Q: The target is a YdhG-like domain-containing protein from bacteria: MSQNPDVDAWMSAYDNPQKDLVQAVRMAILQADDRVAECIKWQAPTFTYKGNIASFFPKAKKHASLMFHKGAEIPGDFPSLEGDGKEARSMKFADLEDLAAKREELETIILAWIEMKG

The starting design is a 63-residue minibinder: SKEKEEKEIEKYEFLIEDLKILIKDIKKYLKLKKAGNIEKAKESLEDVKEFFIMIPIVYKEWD

In silico complex, binder last:
């Protein structure tokens, strides 16, 4: 488990209605596999494993919102990944109940990324 | 409205900071490439490409 102090500091200063939900999603991602690392890129928490997995969109107020930079390339069928672009996909969480409903899917996405990258 | 105008200002101030970061990332790539650090330059370029694609999506979907 490798919580990054830079991300902890960012979260402490984060003034957004979704702060607690963003923290819960962050913990879910880090707990999916301890090979996942985190940092701050592009003004937001970013999760990595041999490349960027996903970043939060920190100005979203209605959801905790993740962008998977290469979401289209992650092997699997993931109904909660949204978007029709060639690379990027979004995953949104409305509340803690929605996170709980999507947690297994989120974990599967992370593990599929790790397997793909080897 | 005043609230709508403040939100619009916030959006473009956030965009300015994103663009500053993109420029910094491009300069990092060029520095690594000129130094012959092939593997770190490749990693840096991937960050540049991903950020460049991400920016228009974020600002199109700004709520």
């Amino acid at each position: 488990m490798s919580q990054n102090p830079d991300v902890d500091a960012w979260m402490s200063a984060y003034d957004n209605p979704q702060k607690d939900l963003v923290q819960a999603v962050r913990m879910a991602i880090l707990q999916a596999d301890d090979r996942v690392a985190e940092c701050i890129k592009w003004q937001a928490p970013t999760f990595t494993y041999k490349g960027n997995i996903a970043s939060f969109f920190p100005k979203a107020k209605k959801h905790a919102s993740l962008m998977f930079h290469k979401g289209a390339e992650i092997p699997g069928d993931f109904p909660s990944l949204e978007g029709d672009g060639k690379e990027a996909r979004s995953m949104k969480f409305a509340d803690l109940e929605d996170l709980a409903a999507k947690r297994e899917e989120l974990e599967t996405i992370i593990l599929a990324w790790i397997e793909m990258k080897g | 409205s005043k609230e709508k105008e403040e939100k619009e200002i916030e959006k473009y101030e956030f965009l300015i900071e994103d663009l500053k970061i993109l420029i910094k990332d491009i300069k990092k790539y060029l520095k690594l490439k000129k130094a012959g650090n092939i593997e770190k330059a490749k990693e840096s370029l991937e960050d540049v490409k991903e950020f460049f694609i991400m920016i228009p999506i974020v600002y199109k979907e700004w709520d």

How does it sit on the target?

A: Two binder helices form the interface. Their Ile21, Phe51 and Met54 gather around target Trp42, a loop residue, while binder Val58 and Trp62 cover target Phe57. Acidic binder side chains pair with target Lys41, Lys59 and Lys70. All structures and binding effects here are computed, not measured. Each trial is compared with the parent, the best design so far.

Q: Do Phe51 to Leu and Met54 to Val, in helix 2, weaken the binder?

A: Yes, predicted binding is weaker. Both smaller side chains still touch target Trp42, and Val54 keeps target Met67, but binder Asp25 loses its hydrogen bond to that tryptophan. Neither swap can be blamed alone.

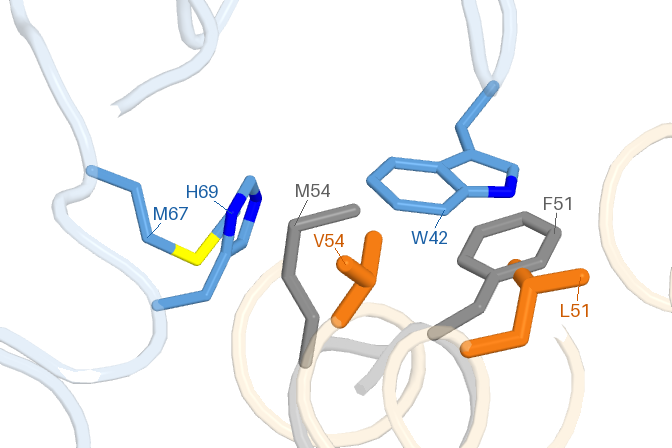
Phe51 to Leu and Met54 to Val near target Trp42, Met67 and His69, with old side chains gray, new ones orange and target residues blue. Dashes in these pictures mark polar contacts in a single prediction; the discussion ignores those that don't recur across predictions.

Q: Does Trp62 to Glu, in the binder's tail, tighten or loosen the modelled complex?

A: It loosens it. Tryptophan lies against target Phe57 and Lys59, whereas glutamate finds no lasting partner. A ring seems more useful here than a charge, despite the nearby lysine.

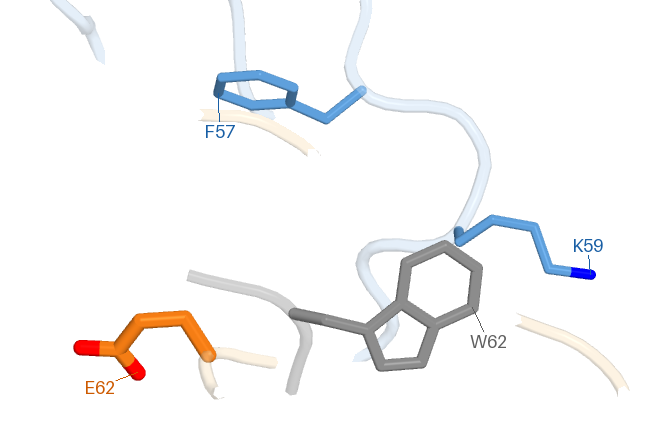
Trp62 to Glu beside target Phe57 and Lys59.

Q: Does the Phe51 to Trp variant hold on more tightly?

A: Seemingly not; its predicted grip loosens. Either ring meets target Trp42, but binder Ile21, Asp25 and Asp47 now lose contacts with that residue. The extra bulk may crowd them out.

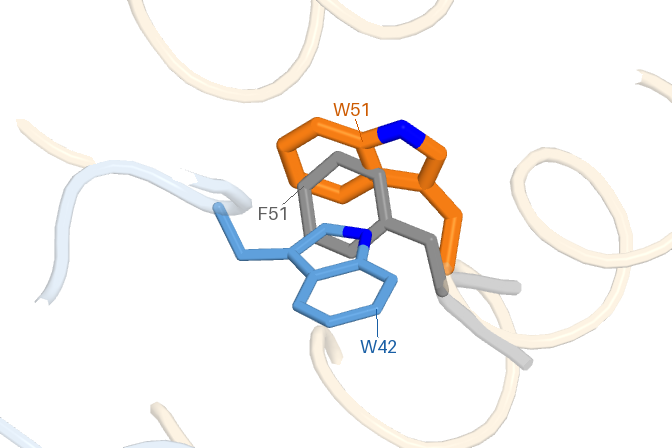
Phe51 to Trp beside target Trp42.

Q: Would Ile21 to Ala, in helix 1, make the binder better?

A: Probably not; it looks worse in the model. Isoleucine rests against target Trp42 and Gln43, while alanine holds neither, presumably because its methyl group cannot reach.

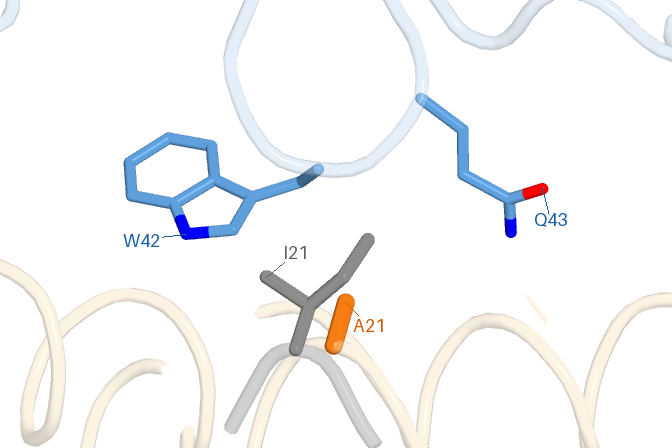
Ile21 to Ala beside target Trp42 and Gln43.

Q: Do Phe14 to Ser, in helix 1, and Met54 to Val improve the fit?

A: No, predicted binding is about the same, and the parent stays. Serine gives up the ring's packing against target Gln43, Pro58 and Lys59, but keeps the backbone hydrogen bond to Gln43 and adds another. Position 54 retains target Met67 and trades Trp42 for His69. Gains and losses may cancel.

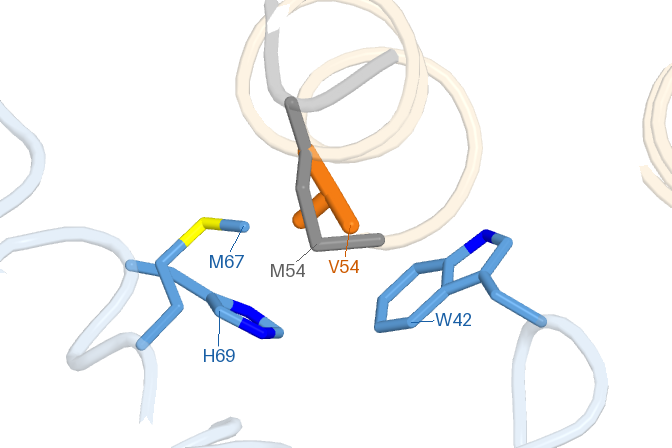
Met54 to Val near target Trp42, Met67 and His69.

Q: Does the version with Phe52 to Tyr and Trp62 to Tyr bind better than the parent?

A: Yes, it is predicted to, and it becomes the parent. Binder position 52, in helix 2, has no lasting target contact either way. Tyr62 keeps target Phe57 but releases Lys59. That lysine now pairs with binder Glu17, while binder Glu10 switches to target Lys61. The rearranged salt bridges may help, but neither swap earns separate credit.

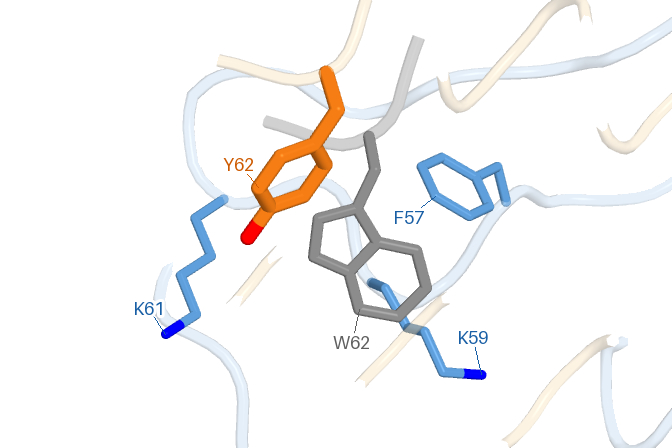
Trp62 to Tyr near target Phe57, Lys59 and Lys61.

Q: Does Glu10 to Lys, in helix 1, weaken binding?

A: Yes, predicted binding is far weaker. The salt bridge to target Lys61 disappears, as does the one between binder Glu17 and target Lys59. These lysines probably repel the new positive charge.

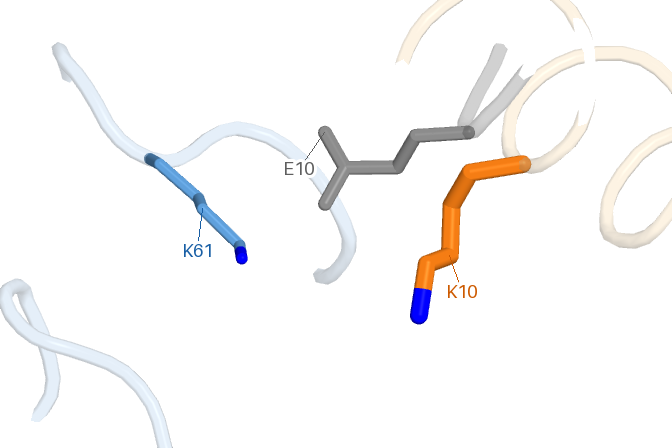
Glu10 to Lys beside target Lys61.

Q: Do Glu10 to Trp and Ile53 to His tighten or loosen the modelled complex?

A: They loosen it greatly. In the parent, Glu10 pairs with target Lys61, and Ile53, in helix 2, only grazes target Glu87 and Ala88. The variant cannot be placed reliably, so its contacts are unknown. Losing the acid is plausibly costly, though either swap could contribute.

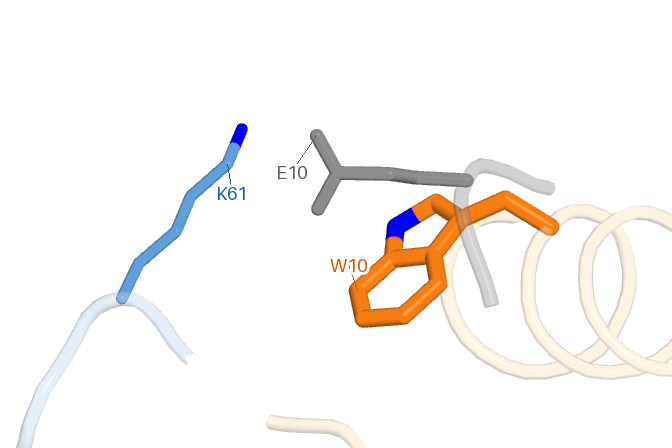
Glu10 to Trp with target Lys61.

Q: Does Asp47 to Ser, in helix 2, give a tighter hold?

A: Seemingly not; the predicted grip is much looser. Aspartate forms a salt bridge with target Lys41, hydrogen-bonds to target Asn52 and leans on target Trp42. Serine, shorter and neutral, merely brushes the tryptophan, which suggests an anchor is lost.

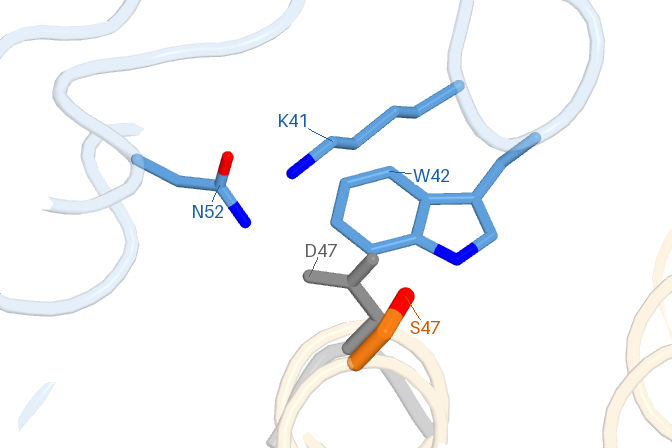
Asp47 to Ser near target Lys41, Trp42 and Asn52.

Q: Would Glu50 to Leu, a turn further along, improve the binder?

A: Probably not; the prediction is far worse. Leucine still touches target Trp42, His69 and Asn52, but cannot make glutamate's hydrogen bond to the last. The binder shifts, breaking the salt bridges from its Glu10 to target Lys61 and its Glu17 to target Lys59. Glu50 may help set the docking position.

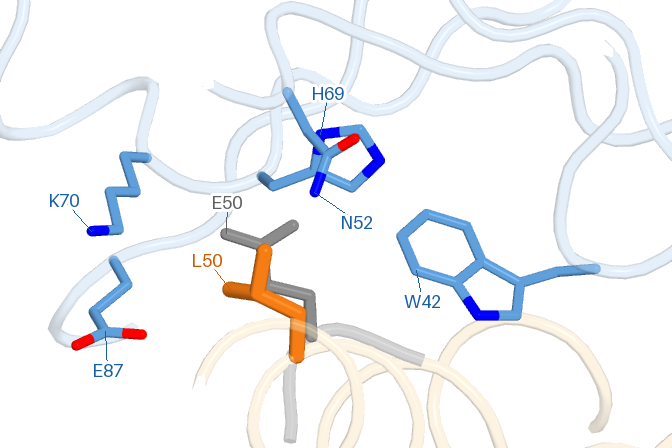
Glu50 to Leu near target Trp42, Asn52, His69 and Lys70.

Q: Does Asp18 to Thr, in helix 1, improve complementarity?

A: No, computed binding worsens. Aspartate pairs with target Lys59, whereas threonine makes no stable contact, probably for want of a charge. Binder Glu10 also loses its bridge to target Lys61.

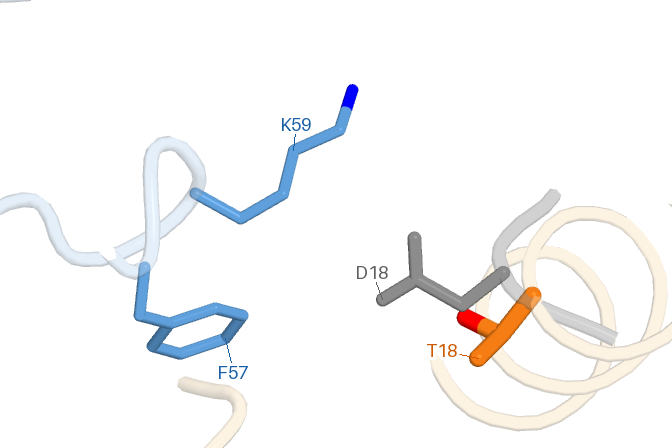
Asp18 to Thr near target Phe57 and Lys59.

Q: Is the Phe14 to Tyr version a better binder than the parent?

A: No, it is predicted to be far poorer. Phenylalanine lies along target Lys59 and Lys61; tyrosine keeps the former but exchanges the latter for target Gln43. That hardly explains so large a loss, especially as serine is tolerated in a paired swap on the earlier parent.

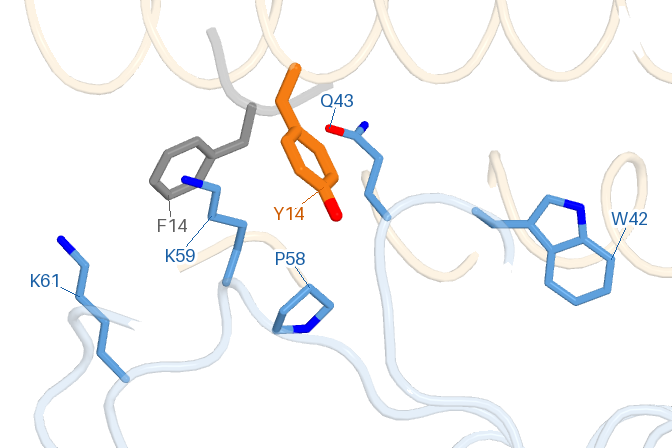
Phe14 to Tyr near target Gln43, Lys59 and Lys61.

Q: Does Asp47 to Trp make the binder weaker?

A: Yes, far weaker in the prediction. No trustworthy placement emerges, so new contacts cannot be read. Like serine, tryptophan lacks the charge that pairs with target Lys41, suggesting that this site needs an acid.

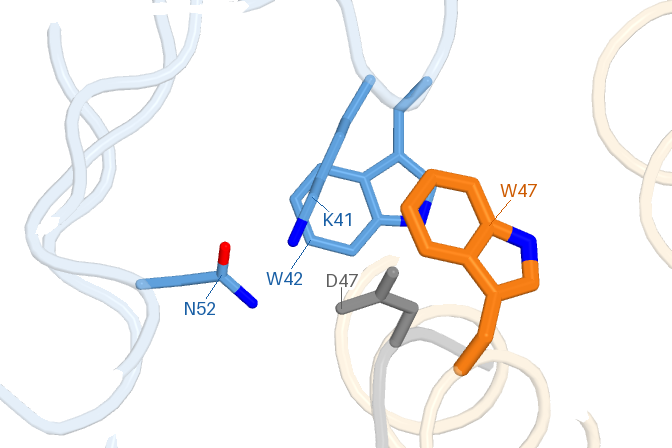
Asp47 to Trp with target Lys41, Trp42 and Asn52.

Q: Does Asp25 to Glu, in helix 1, tighten or loosen the modelled complex?

A: It tightens it, and the swap is carried forward. Aspartate hydrogen-bonds to target Trp42, while glutamate rests against it, perhaps helped by its extra methylene. Binder Asp47 gains a backbone hydrogen bond to the same tryptophan, and binder Asp18 settles against target Lys59.

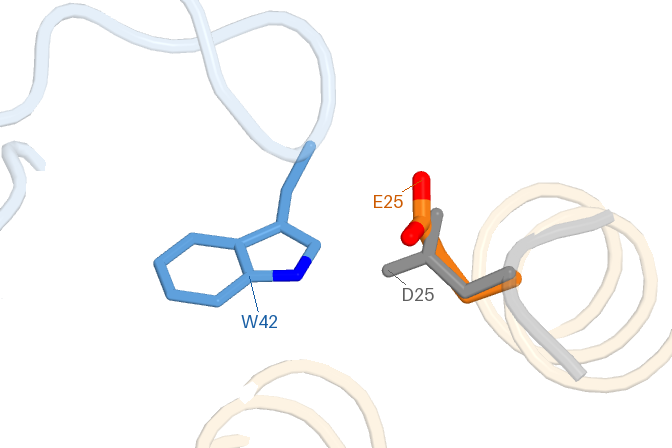
Asp25 to Glu beside target Trp42.

Q: Does the Pro56 to Val variant hold on more tightly?

A: Seemingly yes; its predicted grip tightens, making it the parent. Neither residue steadily touches the target, but binder Met54 gains contacts with target Ser55 and Phe57, while binder Asp47 loses its new backbone bond. Proline disrupts helical hydrogen bonding, so replacing it may let helix 2 sit better.

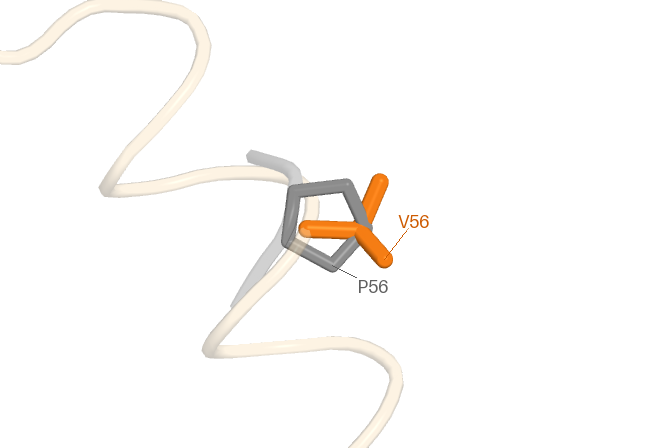
Pro56 to Val, with no target residue close enough to draw.

Q: Would Glu17 to Asp, in helix 1, make the binder better?

A: Probably not; the prediction looks unchanged, so the parent stays. The shorter acid loses its salt bridge and only skims target Lys59, while binder Glu50 gains packing with target Lys70. The bridge may be dispensable because binder Asp18 pairs with the same lysine.

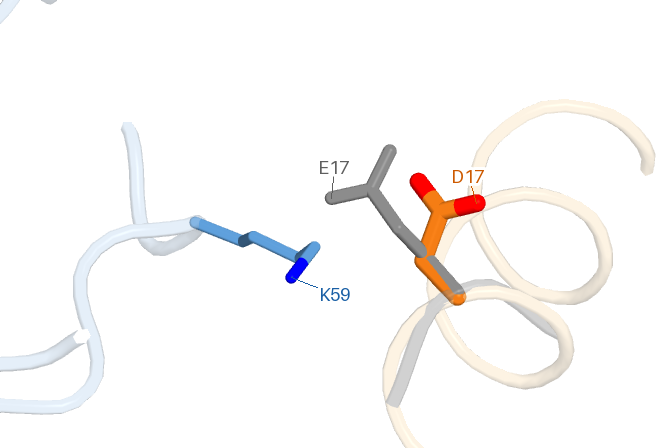
Glu17 to Asp beside target Lys59.

Q: Do Met54 to Ile and Val58 to Trp, in helix 2, improve the fit?

A: No, predicted binding worsens greatly. Position 54 keeps target Met67 but trades Ser55 and Phe57 for Trp42 and His69. Position 58 keeps target Phe57 and adds target Pro58, while binder Glu50 loses its salt bridge to target Lys70. Branching or bulk may distort the fit, but the swaps cannot be separated.

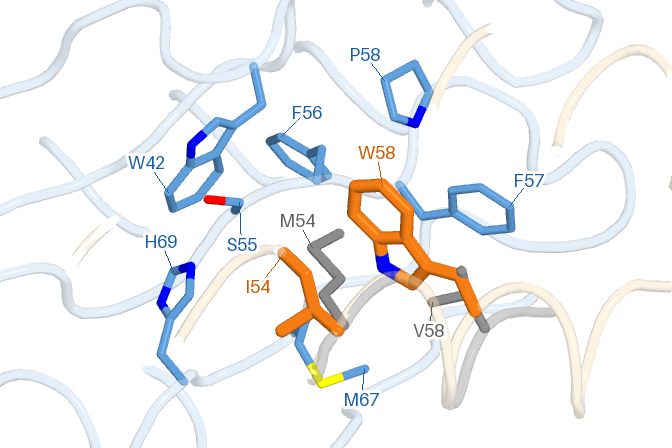
Met54 to Ile and Val58 to Trp near target Trp42, Ser55, Phe57, Pro58, Met67 and His69.

Q: Which design is best overall?

A: The one carrying Phe52 to Tyr, Trp62 to Tyr, Asp25 to Glu and Pro56 to Val, which is predicted to bind far better than the start: SKEKEEKEIEKYEFLIEDLKILIKEIKKYLKLKKAGNIEKAKESLEDVKEFYIMIVIVYKEYD

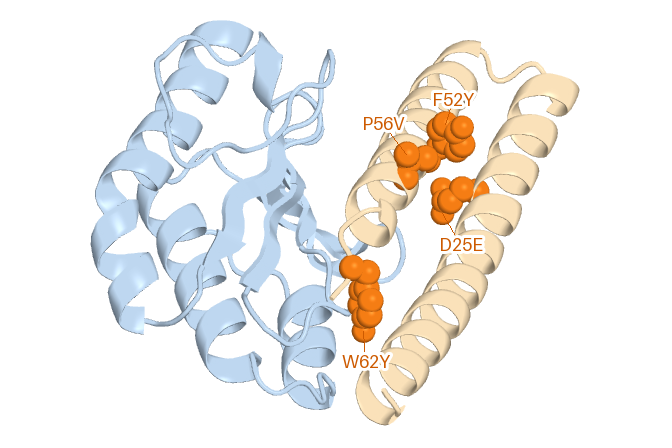
The final complex, with the target pale blue, the binder pale orange and side chains that differ from the start as orange spheres.

Q: What does this target want from a binder?

A: The predictions favor acids around a closely fitted hydrophobic patch. Binder Glu10, Asp18 and Asp47 pair with target Lys61, Lys59 and Lys41, respectively, and binder Asp47 and Glu50 hydrogen-bond to target Asn52. Binder position 17 accepts either acid.

Around target Trp42, they favor binder Ile21, Glu25 and Phe51. Target Phe57 is covered by binder Met54, Val58 and an aromatic residue at 62. Away from direct contact, valine is preferred to proline at binder position 56.

They argue against neutralizing or reversing the key acids, trimming Ile21 to alanine, putting glutamate at 62, or enlarging the rings at 14 and 51. The pairing of Ile54 with Trp58 is also best avoided.